Scientist: The target is an SRPBCC family protein from the Terrabacteria group.

Target sequence: MSTSESAVISVTIDAPFAKVAADLADPYTHSEWATEFIAGPAIAGPEEGTVIVPVPAMGGPTRYKVDADIQRGIIDLYLAPGDAPFGPPLPVRLVTNGDGVDVLWVLGRNEMMDDAAWSGAQASMARELEGLKARHEV

Starting binder: SREKLSEEEQKDVLEAVKKYVKENGLTEKYVAFELIKDGKRYNISYLIINDEDVVVMAYYKDENGEKKYLSEKVPIEELLQ

Predicted complex (target, then binder):
């Protein structure tokens, strides 16, 4: 039993909480802003609520689903490469910030990441979250 | 945002998938392999998602390090031709 290094990457969005939460709860939309991680549009998956997204870092076709409690700002993301079983969730949390919302994205460092890969993943996530912000602040 | 494969490149990828299926059968749910063509190293994969459809995905890195991709749902009947 051990713990791994983690980081929280966040963005503040001047847009309604419910709008941002509903967008994050919909796995079909994530390819429109997470463009460094997801290489193309989502395709309907075989199970209800699941999509297939192209994720090169996970070997291509990746099953993707979102388990959300929008009112509480809880967004749990599940990814599984190919036909593998889903692992534990990737947590996203939304916090009210005045008339807007803070989006907090937790990244965990796995054993395959050296310092450069870990730093690059954090920088990549920060850039993608700026894309999410821009998407909502039109 | 990421750039799609050209129509010619998509045809090359789909022909490679058809060849793979002809030689190996459509027995494994998830398959990944490489195609080297015209100086491009394609990473190709597919996932059978139901009795009728396969999701085909591919990418390669161009001269500038930019990734170009394909992500398409393809009828199984088309792959068996």
């Amino acid at each position: 039993m051990s713990t791994s290094e983690s980081a929280v990457i966040s963005v503040t969005i001047d847009a309604p909480f419910a709008k941002v939460a509903a967008d994050l709860a919909d796995p079909y939309t994530h390819s429109e802003w997470a463009t460094e991680f997801i290489a193309g549009p989502a395709i309907a998956g075989p199970e209800e609520g699941t999509v297939i997204v192209p994720v090169p870092a996970m070997g291509g076709p990746t099953r993707y689903k979102v388990d959300a409690d929008i009112q509480r700002g809880i967004i749990d993301l599940y990814l599984a490469p190919g036909d593998a079983p889903f692992g534990p969730p990737l947590p996203v949390r939304l916090v009210t910030n005045g008339d807007g919302v803070d989006v907090l994205w937790v990244l965990g460092r796995n054993e395959m990441m050296d310092d450069a890969a870990w730093s690059g993943a954090q920088a990549s996530m920060a850039r993608e979250l700026e894309g999410l912000k821009a998407r909502h602040e039109v | 945002s990421r750039e799609k494969l050209s129509e010619e490149e998509q045809k090359d990828v789909l022909e490679a998938v058809k060849k793979y299926v002809k030689e190996n059968g459509l027995t494994e749910k998830y398959v990944a392999f490489e195609l080297i063509k015209d100086g491009k190293r394609y990473n190709i994969s597919y996932l059978i998602i139901n009795d009728e459809d396969v999701v085909v995905m591919a990418y390669y890195k161009d001269e500038n390090g930019e990734k170009k991709y394909l992500s398409e749902k393809v009828p199984i009947e088309e792959l068996l031709q």

Colleague: All structures here are modeled, and every binding effect is a prediction, not a measurement.

Scientist: The first candidate changes the binder with p.Ser71Ala. This strand serine grazes target Pro41, Ile43 and Pro54. True or false: predicted binding changes very little.

Colleague: False; predicted binding improves, making this the incumbent. Ala71 rests against target Pro54, whose nonpolar ring probably suits a methyl group better than a hydroxyl.

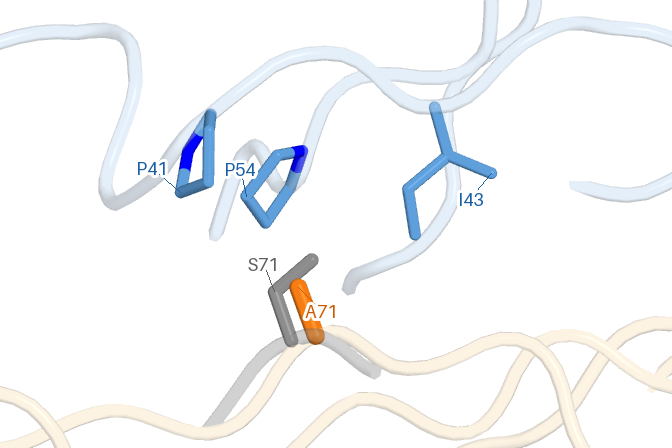
Binder change p.Ser71Ala, old side chain gray and new orange, with target Pro41, Ile43 and Pro54 in blue. Here and below, any dashes link polar atoms that lie close in one sampled model; the text counts only contacts that most of the models share.

Scientist: Binder Tyr69 lies against target Gly40 and Pro41. Is p.Tyr69Phe worth synthesizing for tighter binding?

Colleague: No, it is predicted to bind worse. Phe69 meets target Ala39 and Gly40 but loses Pro41, so the hydroxyl may help position the ring along this loop.

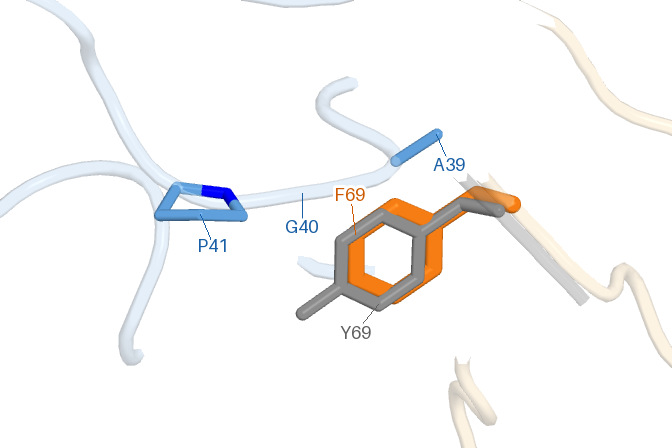
Change p.Tyr69Phe with target Ala39, Gly40 and Pro41.

Scientist: Binder loop residue Arg2 hydrogen-bonds to the target backbone at Ser31 and Ile38, and contacts Thr35, Ala39 and Gly40. Which way does p.Arg2Asn shift affinity?

Colleague: Sharply upward in the prediction, giving a new incumbent. Asn2 bonds to the backbone of target Thr35 and Ala39 and still touches Ala39. A short amide may fit this loop with less flexibility to lose.

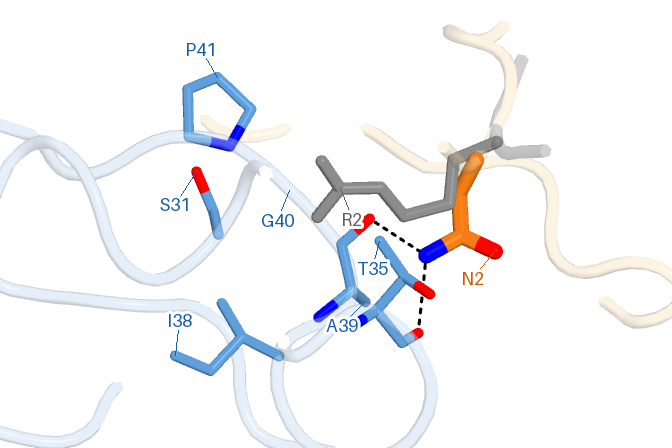
Change p.Arg2Asn with target Ser31, Thr35, Ile38 and Ala39.

Scientist: On the binder's first strand, Tyr30 bonds to target Gly59's backbone and contacts Pro61 and Gly82, while binder Ala32 has no steady partner. Is p.Tyr30Ala with p.Ala32Thr harmful or helpful?

Colleague: Very harmful, as modeled. Binder Thr32 and Ser45 bond to target Gly59's backbone, but Ala30 only brushes target Gly82 and Asp83. The new bonds apparently cannot offset the pair's cost.

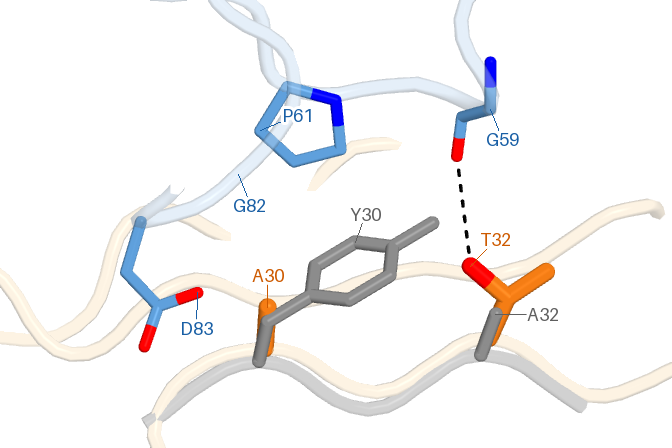
Changes p.Tyr30Ala and p.Ala32Thr with target Gly59, Pro61, Gly82 and Asp83.

Scientist: True or false: p.Ala32Thr alone, replacing that unengaged alanine, hardly alters binding.

Colleague: False; predicted binding deteriorates. Thr32 skims target Gly59, and binder Ser45 gains a bond to that glycine's backbone. These contacts don't explain the loss.

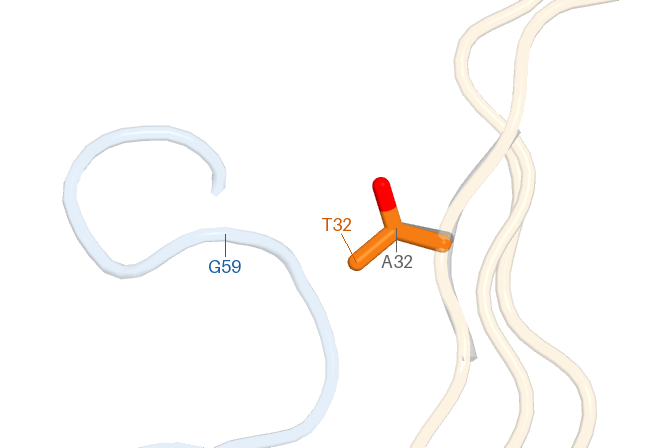
Change p.Ala32Thr with target Gly59.

Scientist: Is p.Tyr30Ala alone worth making, replacing the tyrosine against target Gly59, Pro61 and Gly82?

Colleague: No, weaker binding is expected. Ala30 just reaches target Gly82 and Asp83. In this incumbent, the ring's packing or its hydrogen bond seems useful.

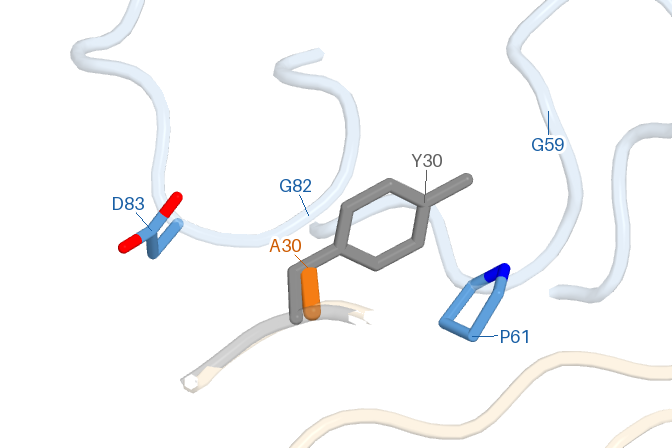
Change p.Tyr30Ala with target Gly59, Pro61, Gly82 and Asp83.

Scientist: Now pair p.Tyr30Ala with p.Tyr46Ile, whose original second-strand tyrosine grazes target Pro61. Which direction does affinity take?

Colleague: Steeply downward, by prediction. Ala30 only brushes target Gly82, Ile46 has no steady contact, and binder Leu47 loses target Asp83. Thinner packing may contribute.

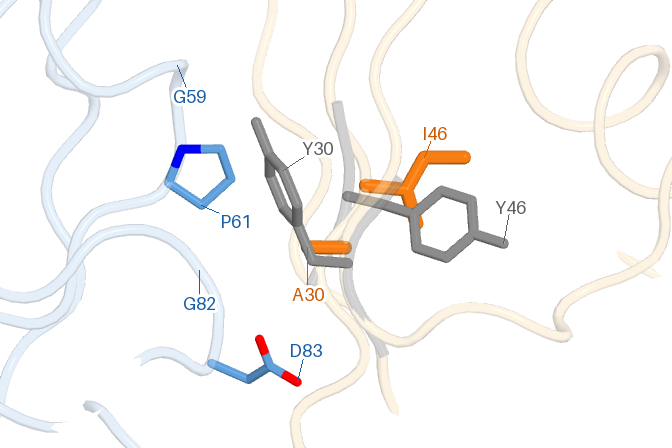
Changes p.Tyr30Ala and p.Tyr46Ile with target Gly59, Pro61, Gly82 and Asp83.

Scientist: Is p.Tyr46Ile alone harmful or helpful, given that light touch on target Pro61?

Colleague: Very harmful to predicted binding. Ile46 makes no lasting contact, although binder Ser45 gains a bond to target Gly59's backbone. So small a lost contact doesn't account for the drop.

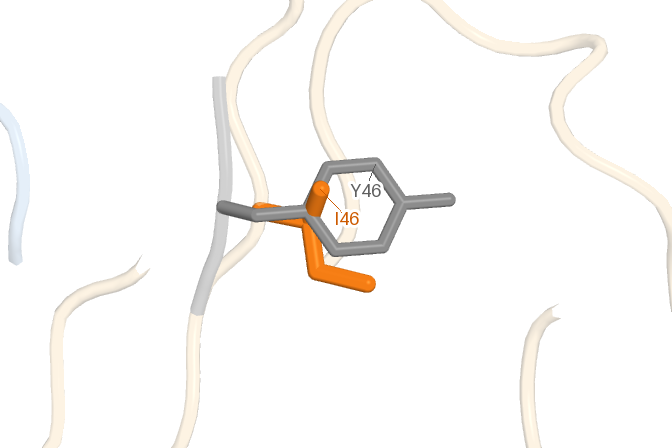
Change p.Tyr46Ile, with no target residue close enough to draw.

Scientist: Binder Lys73, on the fourth strand, skims target Ile43. True or false: p.Lys73Trp makes little difference.

Colleague: False; predicted binding deteriorates greatly. The binder cannot be placed reliably on the target. Perhaps the bulky indole doesn't fit, but there are no dependable contacts to check.

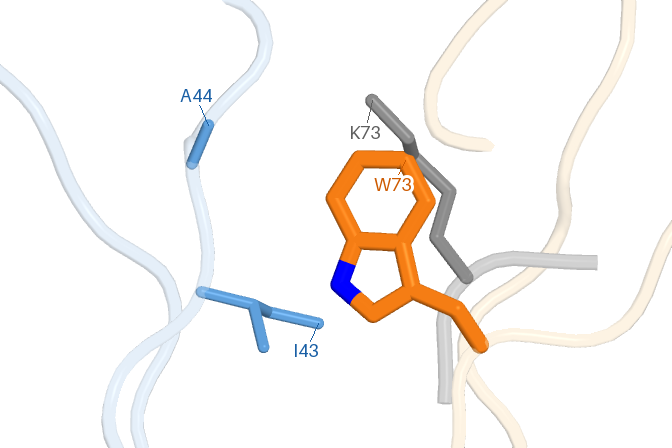
Change p.Lys73Trp with target Ile43 and Ala44.

Scientist: Binder Ser45 sits against target Pro61, while binder loop residue Glu52 has no steady contact. Is p.Ser45Gly with p.Glu52Lys worth synthesizing?

Colleague: Likely yes; predicted binding improves, and both enter the incumbent. Gly45 only grazes target Pro61, and Lys52 stays unengaged. Binder Leu47 trades target Pro61 for Ile52, and binder Met57 gains target Ile43. Better hydrophobic seating may be responsible, though neither change can be credited separately.

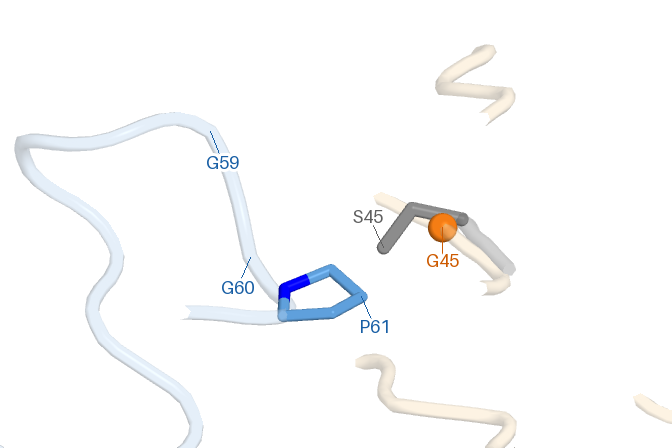
Change p.Ser45Gly with target Gly59, Gly60 and Pro61.

Scientist: Binder Ala32 and Tyr46 now lightly touch target Gly59 and Pro61, respectively. Predict the affinity shift for p.Ala32Thr with p.Tyr46Ile.

Colleague: Neither direction; computed affinity is about unchanged, so the incumbent stays. Both light contacts persist, and binder Leu47 regains target Pro61. Each change hurt earlier, so their effects seem to depend on the surrounding sequence.

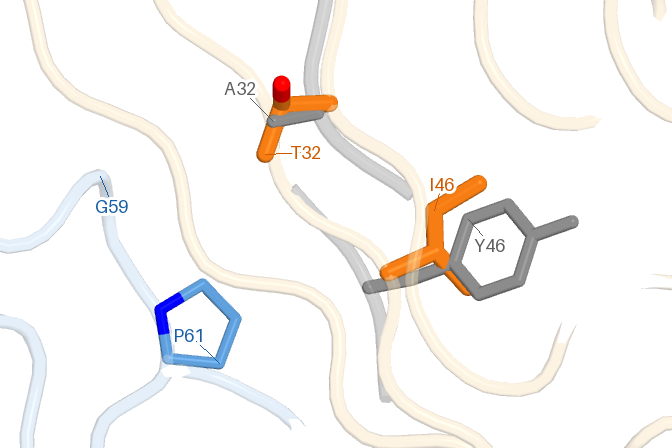
Changes p.Ala32Thr and p.Tyr46Ile with target Gly59 and Pro61.

Scientist: Binder Tyr30 still bonds to target Gly59 and contacts Pro61 and Gly82. Is p.Tyr30Ala harmful or helpful here?

Colleague: Neither; it is predicted to be roughly neutral and isn't kept. Ala30 now sits snugly against target Gly82 and Asp83, which may compensate for the missing ring.

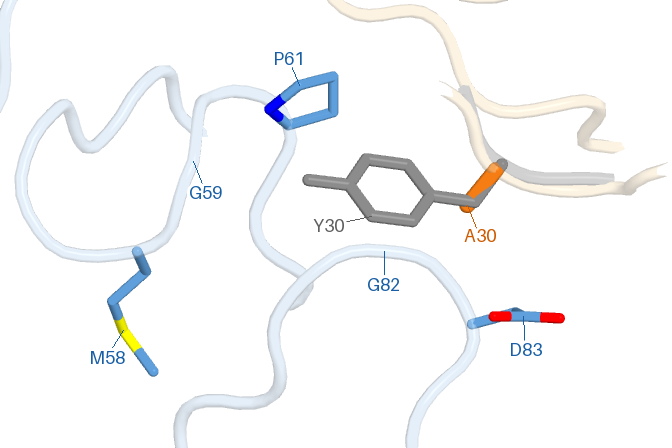
Change p.Tyr30Ala with target Gly59, Pro61, Gly82 and Asp83.

Scientist: True or false: p.Tyr46Phe, at the tyrosine brushing target Pro61, changes binding very little.

Colleague: True, as modeled, and the incumbent stands. Phe46 keeps that faint contact, and binder Leu47 also reaches target Pro61. The hydroxyl appears dispensable.

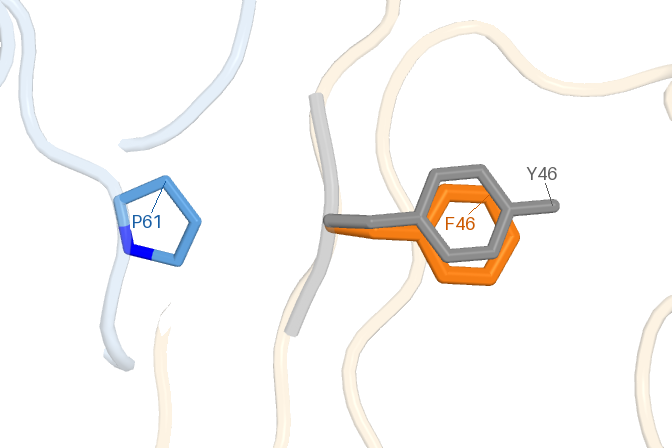
Change p.Tyr46Phe with target Pro61.

Scientist: Binder Ala32 and Lys73 just reach target Gly59 and Ile43, respectively. Is p.Ala32Met with p.Lys73Met worth making?

Colleague: No, it is expected to bind worse, although both methionines settle against those partners. Binder Tyr30's hydrogen bond moves from target Gly59's backbone to Met58's, and binder Lys67 bonds to target Thr35's backbone. The added contacts leave the loss unexplained.

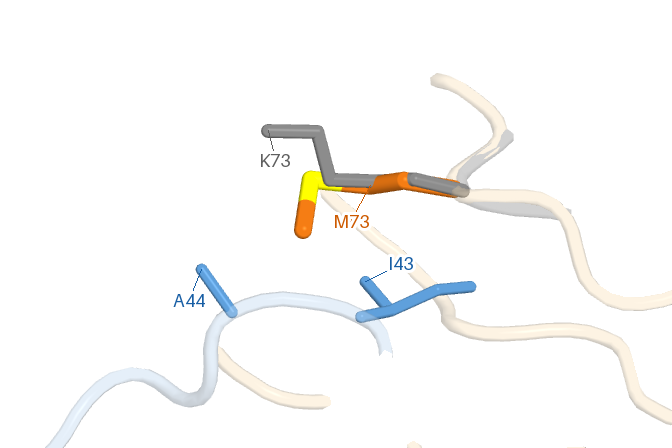
Change p.Lys73Met with target Ile43 and Ala44.

Scientist: Binder Lys29 contacts target Asp83, and binder Val55 nestles against target Ile43 and Ile52. Where does p.Lys29Arg with p.Val55Ile send affinity?

Colleague: Downward, in the prediction. Both keep their partners, and binder Leu47 adds target Pro61. The larger side chains may fit less well, but either change could be responsible.

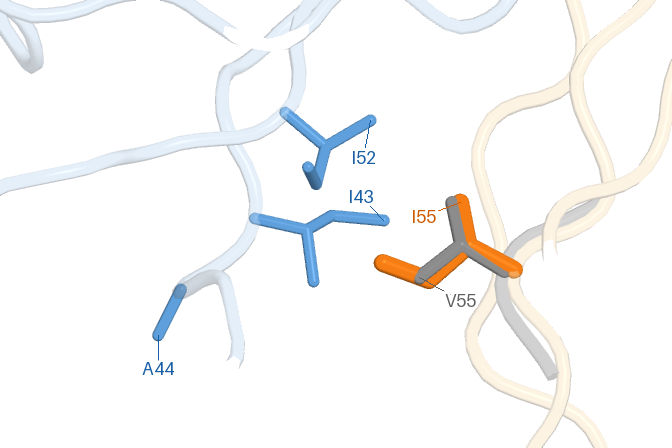
Change p.Val55Ile with target Ile43, Ala44 and Ile52.

Scientist: Binder Asn2 now bonds to the target backbone at Thr35, Ile38 and Ala39, while binder Ala32 grazes target Gly59. Is p.Asn2Pro with p.Ala32Gln harmful or helpful?

Colleague: Very harmful to the modeled complex. Gln32 touches target Gly59 and bonds to its backbone, while Pro2 merely leans on target Thr35 and Ala39. Proline cannot donate hydrogen bonds, a plausible cause, though its effect isn't isolated.

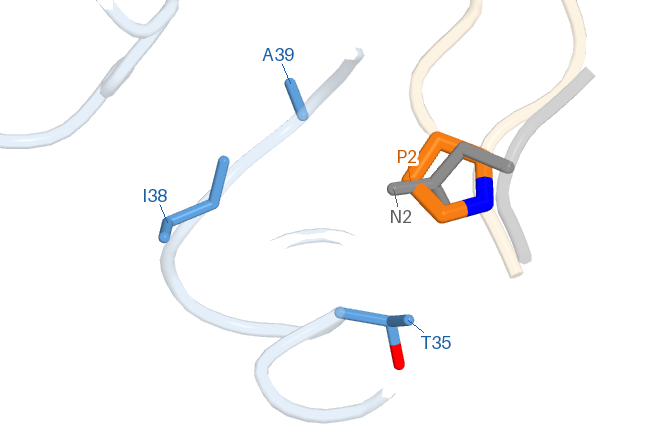
Change p.Asn2Pro with target Thr35, Ile38 and Ala39.

Scientist: Binder Val55 contacts target Ile43 and Ile52, and binder Glu72 skims that same Ile43. True or false: p.Val55Leu with p.Glu72Arg matters little.

Colleague: False; predicted binding falls sharply, and no trustworthy bound arrangement emerges. Leucine's shape or the charge reversal could be at fault.

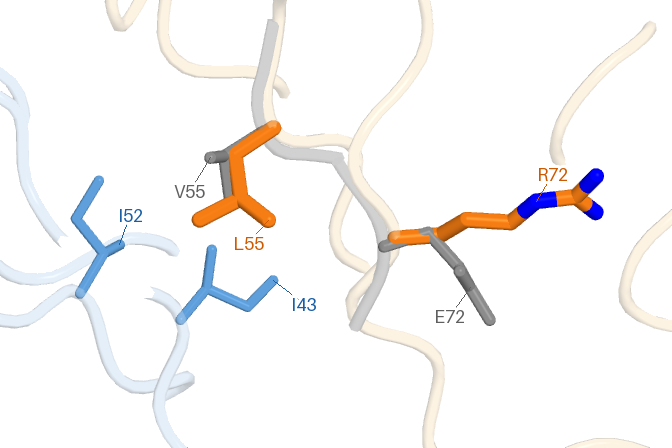
Changes p.Val55Leu and p.Glu72Arg laid onto the incumbent's pose, with target Ile43 and Ile52.

Scientist: Binder Ala32 brushes target Gly59, and binder Tyr59, on the third strand, rests on target Pro56. Is p.Ala32Thr with p.Tyr59Thr worth synthesizing?

Colleague: Likely yes; predicted binding improves, and both are kept. The threonines retain those contacts. Binder Tyr30 gains target Pro81 but loses its bond to target Gly59. Binder Asn2 loses its bond to target Ile38, and binder Lys67 leaves target Pro56. These shifts don't clearly explain the gain, and neither change earns sole credit.

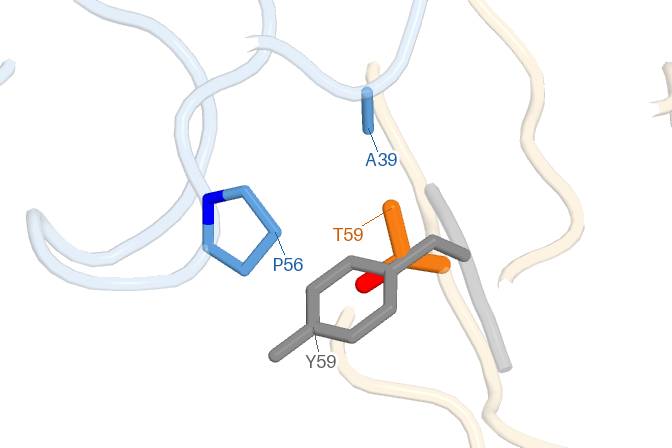
Change p.Tyr59Thr with target Ala39 and Pro56.

Scientist: Which candidate is best overall?

Colleague: That one, carrying p.Arg2Asn, p.Ala32Thr, p.Ser45Gly, p.Glu52Lys, p.Tyr59Thr and p.Ser71Ala. It is predicted to bind far better than the start, with a confidently modeled interface.

Final binder: SNEKLSEEEQKDVLEAVKKYVKENGLTEKYVTFELIKDGKRYNIGYLIINDKDVVVMATYKDENGEKKYLAEKVPIEELLQ

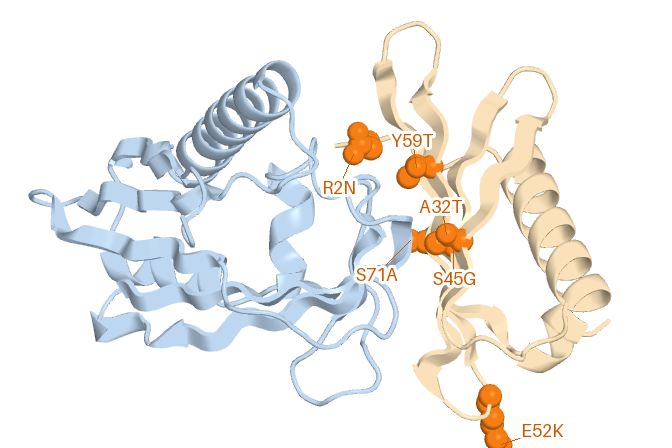
The final complex, target pale blue and binder pale orange, with side chains that differ from the start as orange spheres.

Scientist: What does this target want from a binder?

Colleague: The predictions favor a nonpolar sheet face. Binder Leu47, Val55 and Met57 gather around target Ile52, with Met57 also spanning target Ile43, Val53, Pro54 and Pro61. Nearby, binder Ile49 meets target Pro46, and alanine beats serine at binder position 71.

Along the target loop from Thr35 to Pro41, they favor binder Asn2, a short amide that bonds to backbone, and Tyr69 with its hydroxyl. Binder Lys67 also bonds there, to target Glu36's backbone. Elsewhere, binder Lys29 and Tyr30 cover target Pro81 through Asp83. Binder Gly45 with Lys52, and Thr32 with Thr59, are supported only as pairs.

They disfavor tryptophan at binder position 73, and the pairs that enlarge Val55, put proline at 2 or put methionines at 32 and 73. Removing the binder's rings at 30 and 46 is costly in one background yet tolerated in another, so each change needs judging in the sequence that will carry it.